# Shaping a minibinder for 4a-hydroxytetrahydrobiopterin dehydratase

The target, 4a-hydroxytetrahydrobiopterin dehydratase, is an enzyme that helps recycle the cofactor tetrahydrobiopterin.

Target sequence: MFVRFIVLLLVSFNQGFAKTCKLSEAELSQALPHLEAAGWALTETGDAIERIFTFSDSNEAFGFMTRCALKAESINHHPKWSNVYNRVAVTLTTHDVGGLSNLDLNMAVFMVELAG

Starting binder, 93 residues: DEEEELSAEEIRELLERVAEILKKNGADELVERIVEAIKSGEESLLIMMVEGAAIRYDLRRLAKKSKGERARELAEAARILKRVIDSLQRQLQ

Structure prediction before any mutation:
């Protein structure tokens, strides 16, 4: 009884944290056109994607960043970003794998869905 | 947690329903992209999520440019697709 409870907690806890996996060349090739259609661009070094999000004012930009920060904390994966007035410049990369990972794509989708 | 998780079967059924709405409303290019996303999902939920999000991005803009019943049905298709994307994001995080 007690041991099964502990195992269930560990399984549930692990299901809440995605394992970081570097994208294969095939996965990147398949995803990139769709990311580009949504405004992302692969950097010249090929190890990150970048996008500028533009909002109606600085309050909307701050609200976007606040909600992205909550998502970033929940998956333990944080963007490199800056904000000037109504613009948020975002770079997504996964340092530990030396390139793009599944977490970069999850965050990229989240940001585009949030921005509308 | 209270978040909804969709089975593979439920995701496929929802995507097929999106395709039916799109076909009814003459959005044939988006129908083709939904079919491709279903096929991609057989091997990679990550790729299906990315493709689905790109489709929803374009679908929302199409709905905004439409009028009457077409606009309402396309918005419904976008809402269904959002359920799929949200579920995939949770499964893949």
């Amino acid at each position: 009884m007690f041991v099964r409870f502990i195992v269930l907690l560990l399984v549930s806890f692990n299901q809440g944290f995605a394992k970081t996996c570097k994208l294969s060349e095939a996965e990147l090739s398949q995803a990139l056109p769709h990311l580009e259609a949504a405004g992302w661009a692969l950097t010249e070094t090929g190890d990150a994607i970048e996008r500028i999000f533009t909002f109606s004012d600085s309050n909307e930009a701050f609200g976007f960043m606040t909600r992205c920060a909550l998502k970033a904390e929940s998956i333990n994966h944080h963007p490199k970003w800056s904000n000037v007035y109504n613009r948020v410049a975002v770079t997504l990369t996964t340092h530990d794998v030396g390139g793009l990972s599944n977490l970069d794509l999850n965050m990229a989708v989240f940001m585009v869905e949030l921005a509308g | 947690d209270e978040e909804e998780e969709l089975s593979a079967e439920e995701i496929r059924e929802l995507l097929e329903r999106v395709a039916e709405i799109l076909k009814k409303n003459g959005a044939d290019e988006l129908v083709e992209r939904i079919v491709e996303a279903i096929k991609s999902g057989e091997e990679s939920l990550l790729i299906m999520m990315v493709e689905g999000a790109a489709i929803r991005y374009d679908l929302r803009r199409l709905a905004k440019k439409s009028k009457g019943e077409r606009a309402r049905e396309l918005a419904e298709a976008a809402r269904i697709l959002k359920r799929v994307i949200d579920s995939l994001q949770r499964q893949l995080q």

The site is mostly helical, spanning target residues E27 to A38 and N102 to G116, and the binder faces it with helices 3 and 4. All structures and binding effects here are predicted by computer, not measured in a laboratory. Each trial changes the parent, meaning the best design so far, and numbered positions always belong to the binder.

## Helix 4 and the ends of helix 3

What comes of E to N at position 3, S to V at 40, Q to M at 89 and Q to K at 91? Of these, only Q89 touches the target, hydrogen bonding to N106 and packing against V109 and F110.

The set is expected to help, and becomes the parent. M89 keeps the packing and a backbone hydrogen bond to target N106, while binder L92 gains such a bond and D86 ends up near the like-charged target E113. Nonpolar methionine may suit the V109 and F110 surface, though its contribution is not isolated.

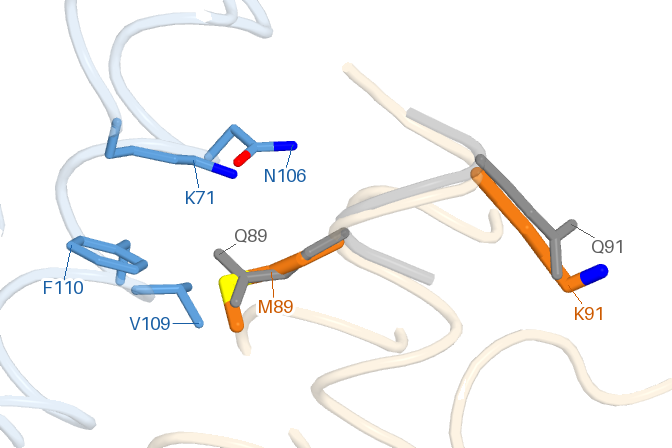
Q to M at 89 and Q to K at 91 near target N106, V109 and F110, with old side chains gray, new ones orange and target residues blue. Throughout, dashed lines are the polar contacts of just the one model drawn; some don't hold up in repeat predictions, and the text doesn't count them.

How do I to L at position 47, R to N at 56 and R to S at 60 fare? I47 lies against target E27, Q30 and A31, R56 forms a salt bridge with E113, and R60 rests on G116.

These changes are expected to hurt. The binder shifts, L47 loses target E27, and neither N56 nor S60 holds a contact. The shorter, neutral side chains probably cannot replace arginine's reach and charge.

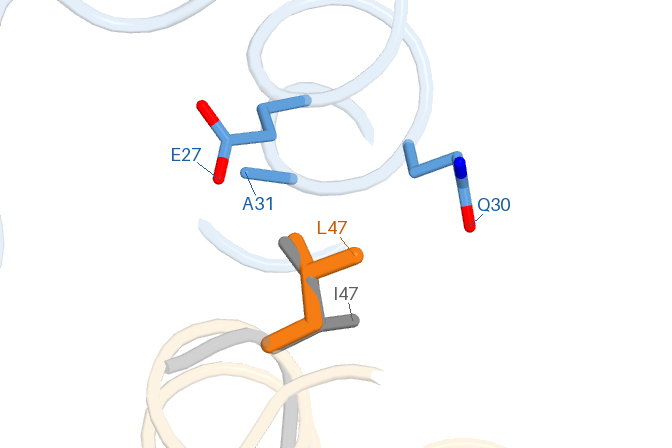
I to L at 47 beside target E27, Q30 and A31, with the old binder overlaid on the new pose.

## The side facing target H34

What follows from R to E at position 17, M to A at 49 and E to I at 51? R17 makes no lasting target contact, M49 packs against target V109, and E51 against H34.

Together they are expected to help, and this design becomes the parent. A49 only grazes target V109, but binder V50 now packs there, leaving H34. I51 lies against target H34, and binder E36 gains a hydrogen bond to it, while I47 loosens. Less bulk at 49 may let the helix settle, and isoleucine may suit the histidine ring.

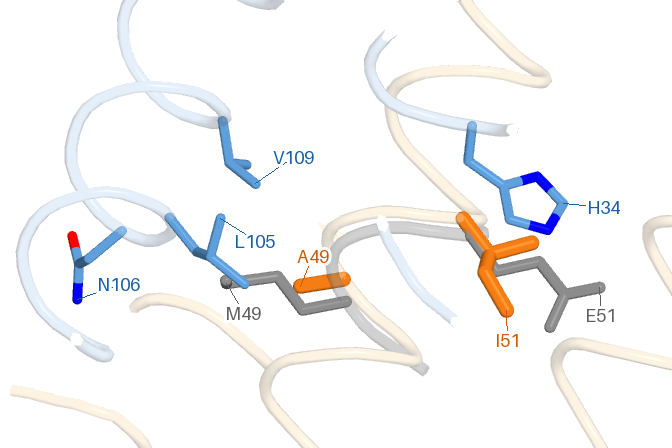
M to A at 49 and E to I at 51 near target H34, L105 and V109.

Next come E to Y at position 36, I to F at 51 and L to V at 92: what is their effect? E36 hydrogen bonds to target H34, I51 packs against it, and L92 brushes A18 and N106.

The combination is expected to hurt. F51 reaches target Q30 as well as H34, but Y36 holds no contact and V92 only skims N106. The lost hydrogen bond may outweigh the wider packing.

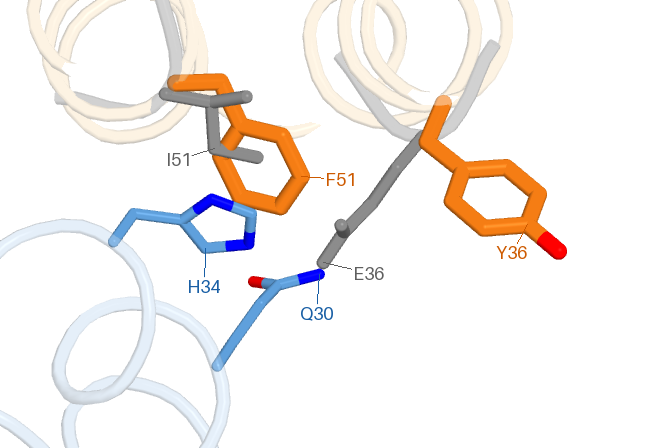
I to F at 51 and E to Y at 36 beside target Q30 and H34.

## The middle of helix 3 and its neighbours

What happens with I to L at position 47, A to Q at 53, Y to Q at 57 and R to G at 60? I47 makes only glancing contacts, A53 sits on target V109, Y57 covers A37, A38, V112 and G116, and R60 hydrogen bonds to the V112 backbone.

This trial is expected to hurt binding. Q53 adds hydrogen bonds to target E113 and the V109 backbone, and L47 packs against A31, but Q57 hardly meets the tyrosine's patch and G60 contacts nothing. The new polar bonds apparently cannot repay those losses, and glycine may also weaken the helix.

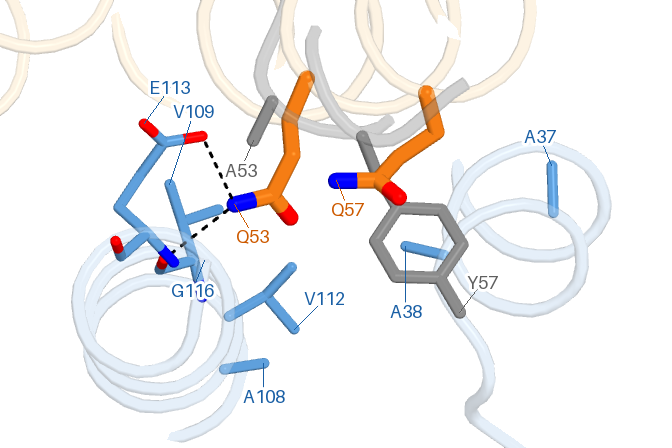
A to Q at 53 and Y to Q at 57 among target A37, A38, V109, V112 and E113.

Where do A to F at position 54, R to N at 60, M to T at 89 and Q to T at 93 lead? A54 touches target H34, R60 bonds to the V112 backbone, M89 packs against N106 and V109, and Q93 is free in this parent.

They are expected to hurt badly. F54 spreads across target H34, L35, A38, V109 and V112, but the binder shifts and its V50 loses target A31, L35 and V109. The other new residues hold no contacts. The large ring may lever V50 out of place.

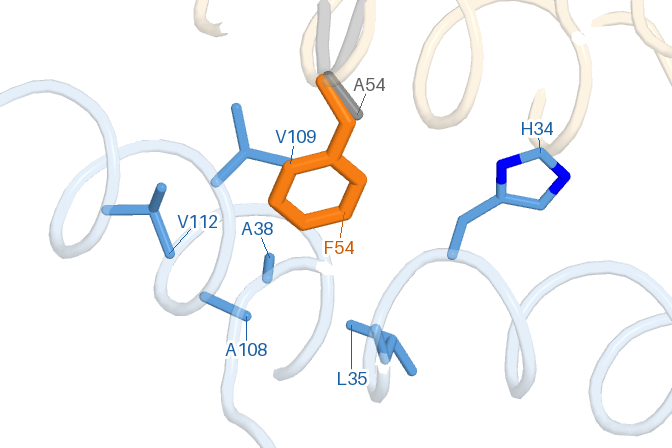
A to F at 54 among target H34, L35, A38 and V112, with the old binder overlaid on the new pose.

How does the design respond to I to L at position 47, I to R at 85 and M to H at 89? I47 skims target E27, Q30, A31 and L105, I85 leans on E113, and M89 lies against N106 and V109.

The changes are expected to hurt greatly, even though R85 forms a salt bridge with target E113 and L47 packs against E27 and A31. H89 only grazes V109, so the loss of methionine's flexible, nonpolar packing is one plausible cause.

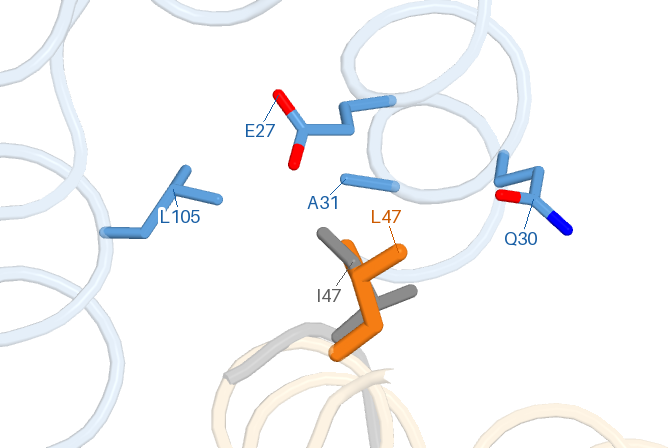
I to L at 47 near target E27, Q30, A31 and L105.

What about V to A at position 50, R to K at 56, D to E at 58 and L to M at 92? V50 nestles among target A31, L35, L105 and V109, and R56 pairs with E113. D58 brushes target A37, and L92 brushes A18 and N106.

This set is expected to hurt. K56 keeps the salt bridge and E58 the light touch, while M92 loses contact. A50 reaches only target L105, which suggests that alanine leaves this hydrophobic pocket underfilled.

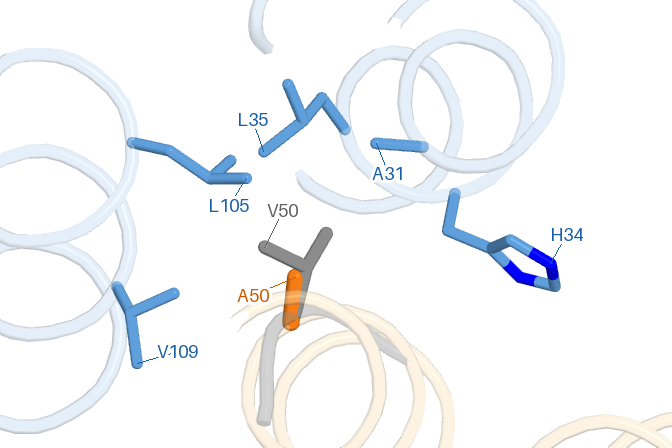
V to A at 50 among target A31, L35, L105 and V109.

What results from Y to D at position 57, R to N at 60, I to H at 85 and M to V at 89? Y57 spans target A37, A38, V112 and G116, R60 bonds to V112, I85 meets E113, and M89 meets N106 and V109.

They are expected to hurt substantially. H85 still touches target E113, but D57 retains only V112, and N60 and V89 lose contact. Shortening these side chains probably strips packing from both helices at once.

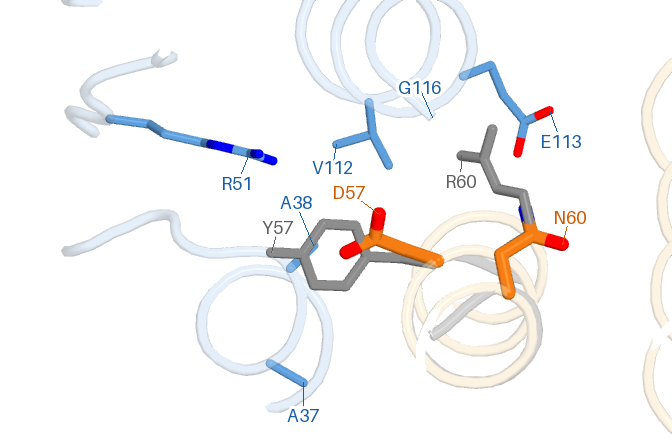
Y to D at 57 and R to N at 60 near target A37, A38, V112 and G116.

How do A to Y at position 49, V to T at 50, A to Q at 54 and R to Q at 56 compare with the parent? A49 grazes target V109, V50 fills its pocket, A54 touches H34, and R56 pairs with E113.

The four are expected to hurt a great deal. The binder moves and Y49 packs against target F17 and V109, but T50 and Q54 make only faint contacts, and Q56 none. Threonine is about valine's size, so its hydroxyl may be unwelcome in the pocket, though added bulk nearby could also explain the shift.

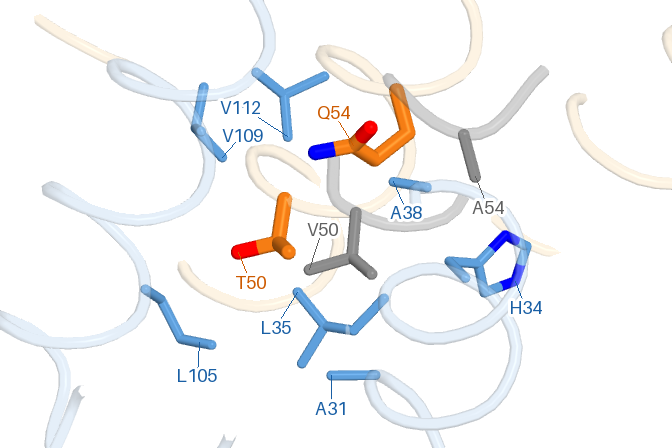
V to T at 50 and A to Q at 54 near target H34, L35, L105 and V109.

## The pocket and the edges at target H34 and E113

What is the effect of R to K at position 33, I to F at 51 and R to Q at 56? R33 brushes target H34 and A37, I51 packs against H34, and R56 forms the salt bridge with E113.

This combination is expected to hurt severely. K33 makes no contact, F51 touches target Q30 and H34, and binder E36 loses its hydrogen bond to H34. Q56 merely packs against target E113, with binder R60 taking over the salt bridge. Disturbing both edges may be costly, but the contacts do not fully explain so large a drop.

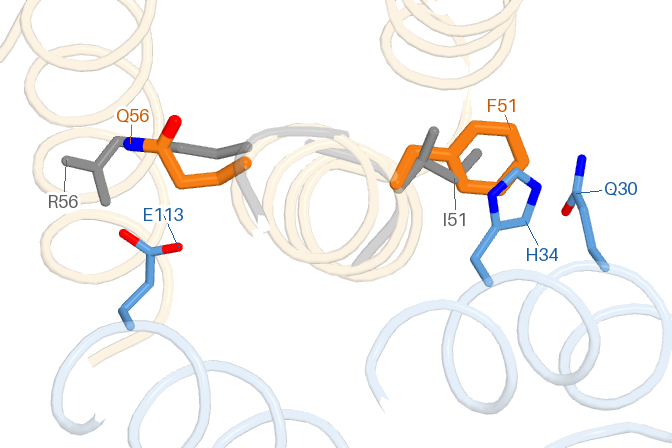
I to F at 51 and R to Q at 56 with target Q30, H34 and E113.

What do V to K at position 50, R to Y at 56 and I to L at 85 do? V50 sits among target A31, L35, L105 and V109, while R56 and I85 both meet E113.

They are expected to hurt heavily, and the binder has no reliable placement from which to read contacts. Lysine would bring a charge into a nonpolar pocket, and tyrosine cannot form arginine's salt bridge.

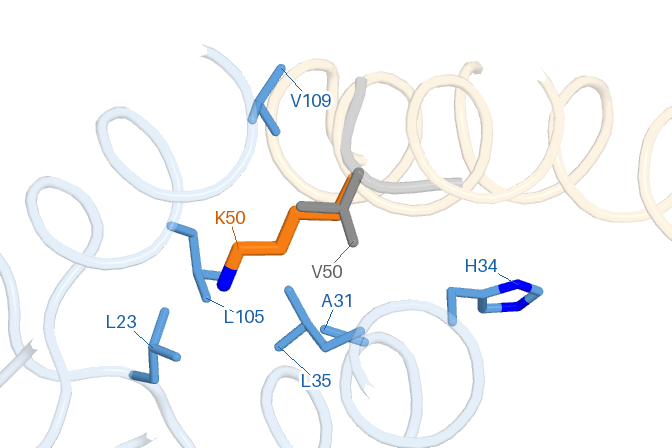
V to K at 50 near target A31, L35, L105 and V109, with the variant overlaid on the earlier design's pose.

And V to S at position 50, I to L at 51 and A to M at 54? V50 occupies the pocket, and both I51 and A54 lie against target H34.

These are expected to hurt considerably, leaving the binding arrangement uncertain. Serine is probably too small and polar for the pocket, and methionine may crowd the space that alanine fits.

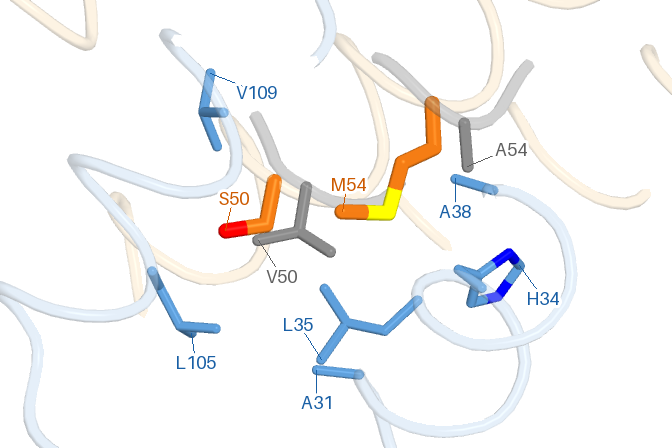
V to S at 50 and A to M at 54 near target H34, L35, A38 and L105.

Where does the design stand after A to G at position 49, V to E at 50, R to K at 56 and Y to S at 57? A49 skims target V109, V50 holds the pocket, R56 pairs with E113, and Y57 covers the patch around V112.

The set is expected to hurt sharply, and no trustworthy complex emerges. Burying glutamate is likely costly, while serine gives up the aromatic surface and glycine may loosen the helix.

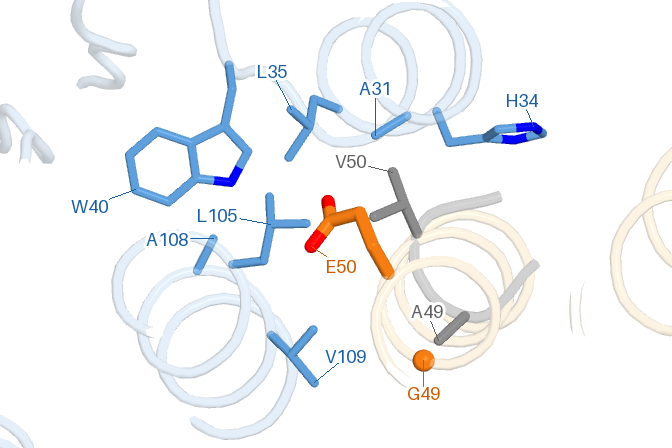
V to E at 50 and A to G at 49 near target A31, L35, L105 and V109.

## Around target V109

What comes of E to T at position 4, E to Y at 43, A to L at 49 and E to K at 69? The glutamates have no lasting target contacts, and A49 lightly touches target V109.

The trial is expected to hurt. T4 and K69 stay free, and Y43 hydrogen bonds to target Q30. L49 packs against target V109, but binder V50 loses that contact, and M89 trades target N106 for F110. A larger residue at 49 may compete with V50.

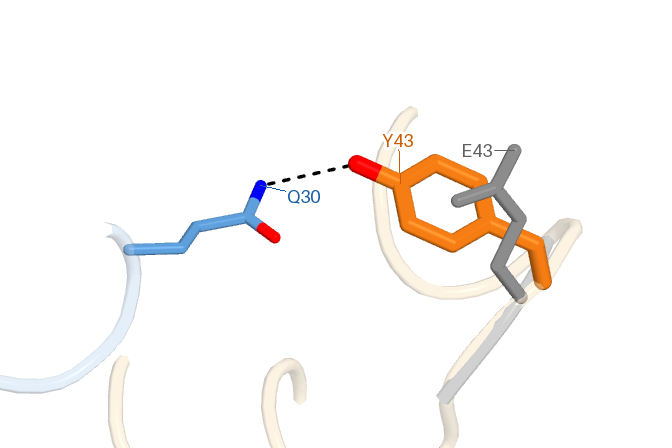
E to Y at 43 beside target Q30.

How do A to M at position 49, A to D at 53 and R to F at 60 turn out? A49 grazes target V109, A53 packs against it, and R60 bonds to the V112 backbone.

They are expected to hurt markedly. M49 packs against target V109 and binder V50 again loses it. D53 keeps V109 but lies near the negative target E113, probably causing repulsion, and F60 only brushes G116, without the hydrogen bond.

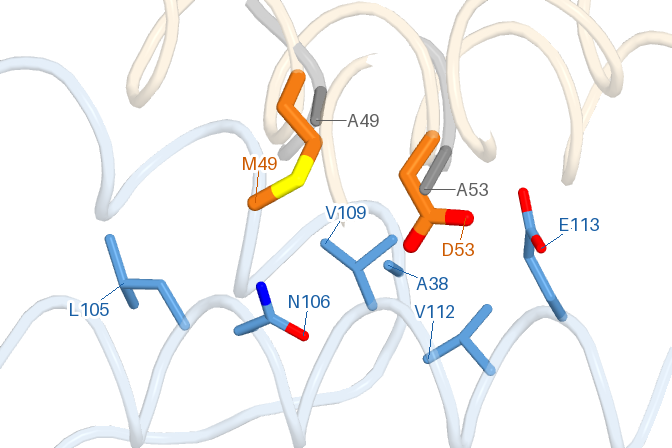
A to D at 53 and A to M at 49 near target V109, V112 and E113.

## Along the length of helix 3

What follows from L to M at position 46, I to L at 51, R to A at 56 and R to Y at 60? L46 rests on target N102 and L105, I51 on H34, and the arginines bond to E113 and the V112 backbone, respectively.

The changes are expected to hurt greatly, and the binder cannot be placed with confidence. Removing both arginines may matter most, since it strips the positive charge facing target E113.

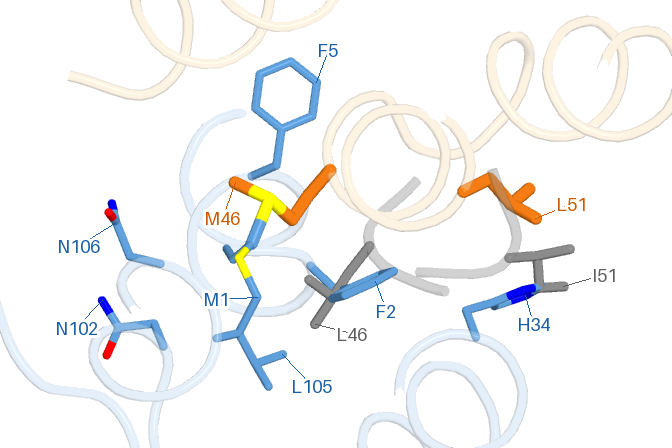
L to M at 46 and I to L at 51 near target H34, N102 and L105.

What happens with I to D at position 51, R to Y at 56, Y to Q at 57 and I to K at 85? I51 packs against target H34, R56 and I85 meet E113, and Y57 spans A37, A38, V112 and G116.

This group is expected to hurt badly, with no dependable binding position. The likely cost is trading nonpolar and aromatic packing for polar side chains while also losing the R56 salt bridge.

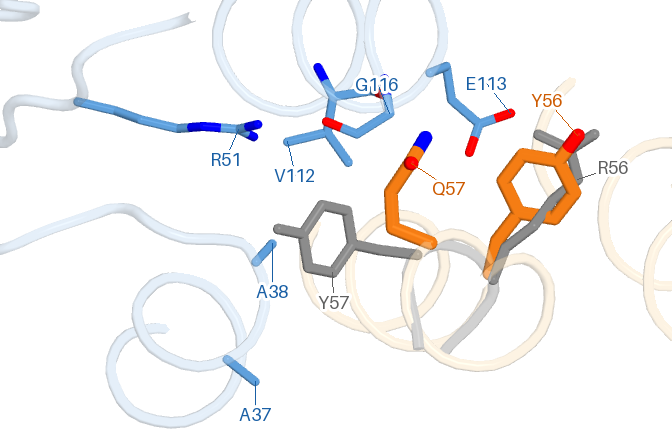
Y to Q at 57 and R to Y at 56 near target A38, V112 and E113, with the variant overlaid on the earlier design's pose.

How do L to M at position 46, I to T at 47 and R to S at 56 fare? L46 lies against target N102 and L105, I47 skims E27, Q30, A31 and L105, and R56 pairs with E113.

They are expected to hurt substantially. M46 packs against target L105 and N106, and T47 against Q30, while binder V50 trades target A31 for H34. S56 hydrogen bonds to target E113 and binder R60 forms a salt bridge there. These substitutes apparently fall short, though the contacts leave the size of the loss unexplained.

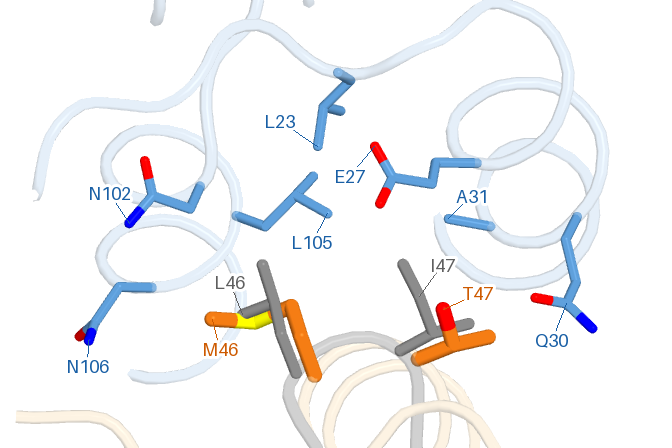
L to M at 46 and I to T at 47 near target Q30, A31, L105 and N106.

## What the target wants

The best design carries the changes from the first and third trials: N3, E17, V40, A49, I51, M89 and K91. It is predicted to bind better than the start, and its interface is modelled with confidence.

Final binder: DENEELSAEEIRELLEEVAEILKKNGADELVERIVEAIKVGEESLLIMAVIGAAIRYDLRRLAKKSKGERARELAEAARILKRVIDSLMRKLQ

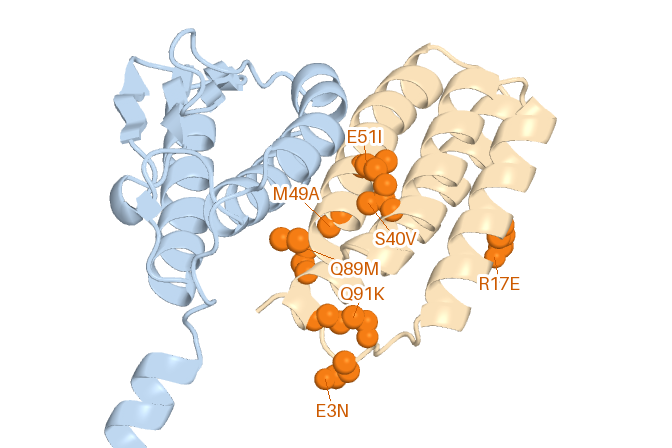
The whole final complex, with the target pale blue, the binder pale orange and side chains that differ from the start as orange spheres.

Because the changes came in groups, each preference is an inference. The predictions favor a nonpolar core on helix 3: valine at 50 among target A31, L35, L105 and V109, leucine at 46 against L105, and small alanines at 49, 53 and 54 that allow close approach.

Around that core, they favor isoleucine at 51 and glutamate at 36 against target H34, and a broad tyrosine at 57 over A37, A38 and V112. Arginine at 56 pairs with target E113, and arginine at 60 reaches the V112 backbone. On helix 4, isoleucine at 85 and methionine at 89 extend the packing to target E113, N106 and V109.

They argue against polar, charged or smaller residues at 50, bulk at 49 or 54, an acid at 53, and shortening 56, 57, 60 or 89. Extra contacts are not expected to pay when they come at the expense of this packing.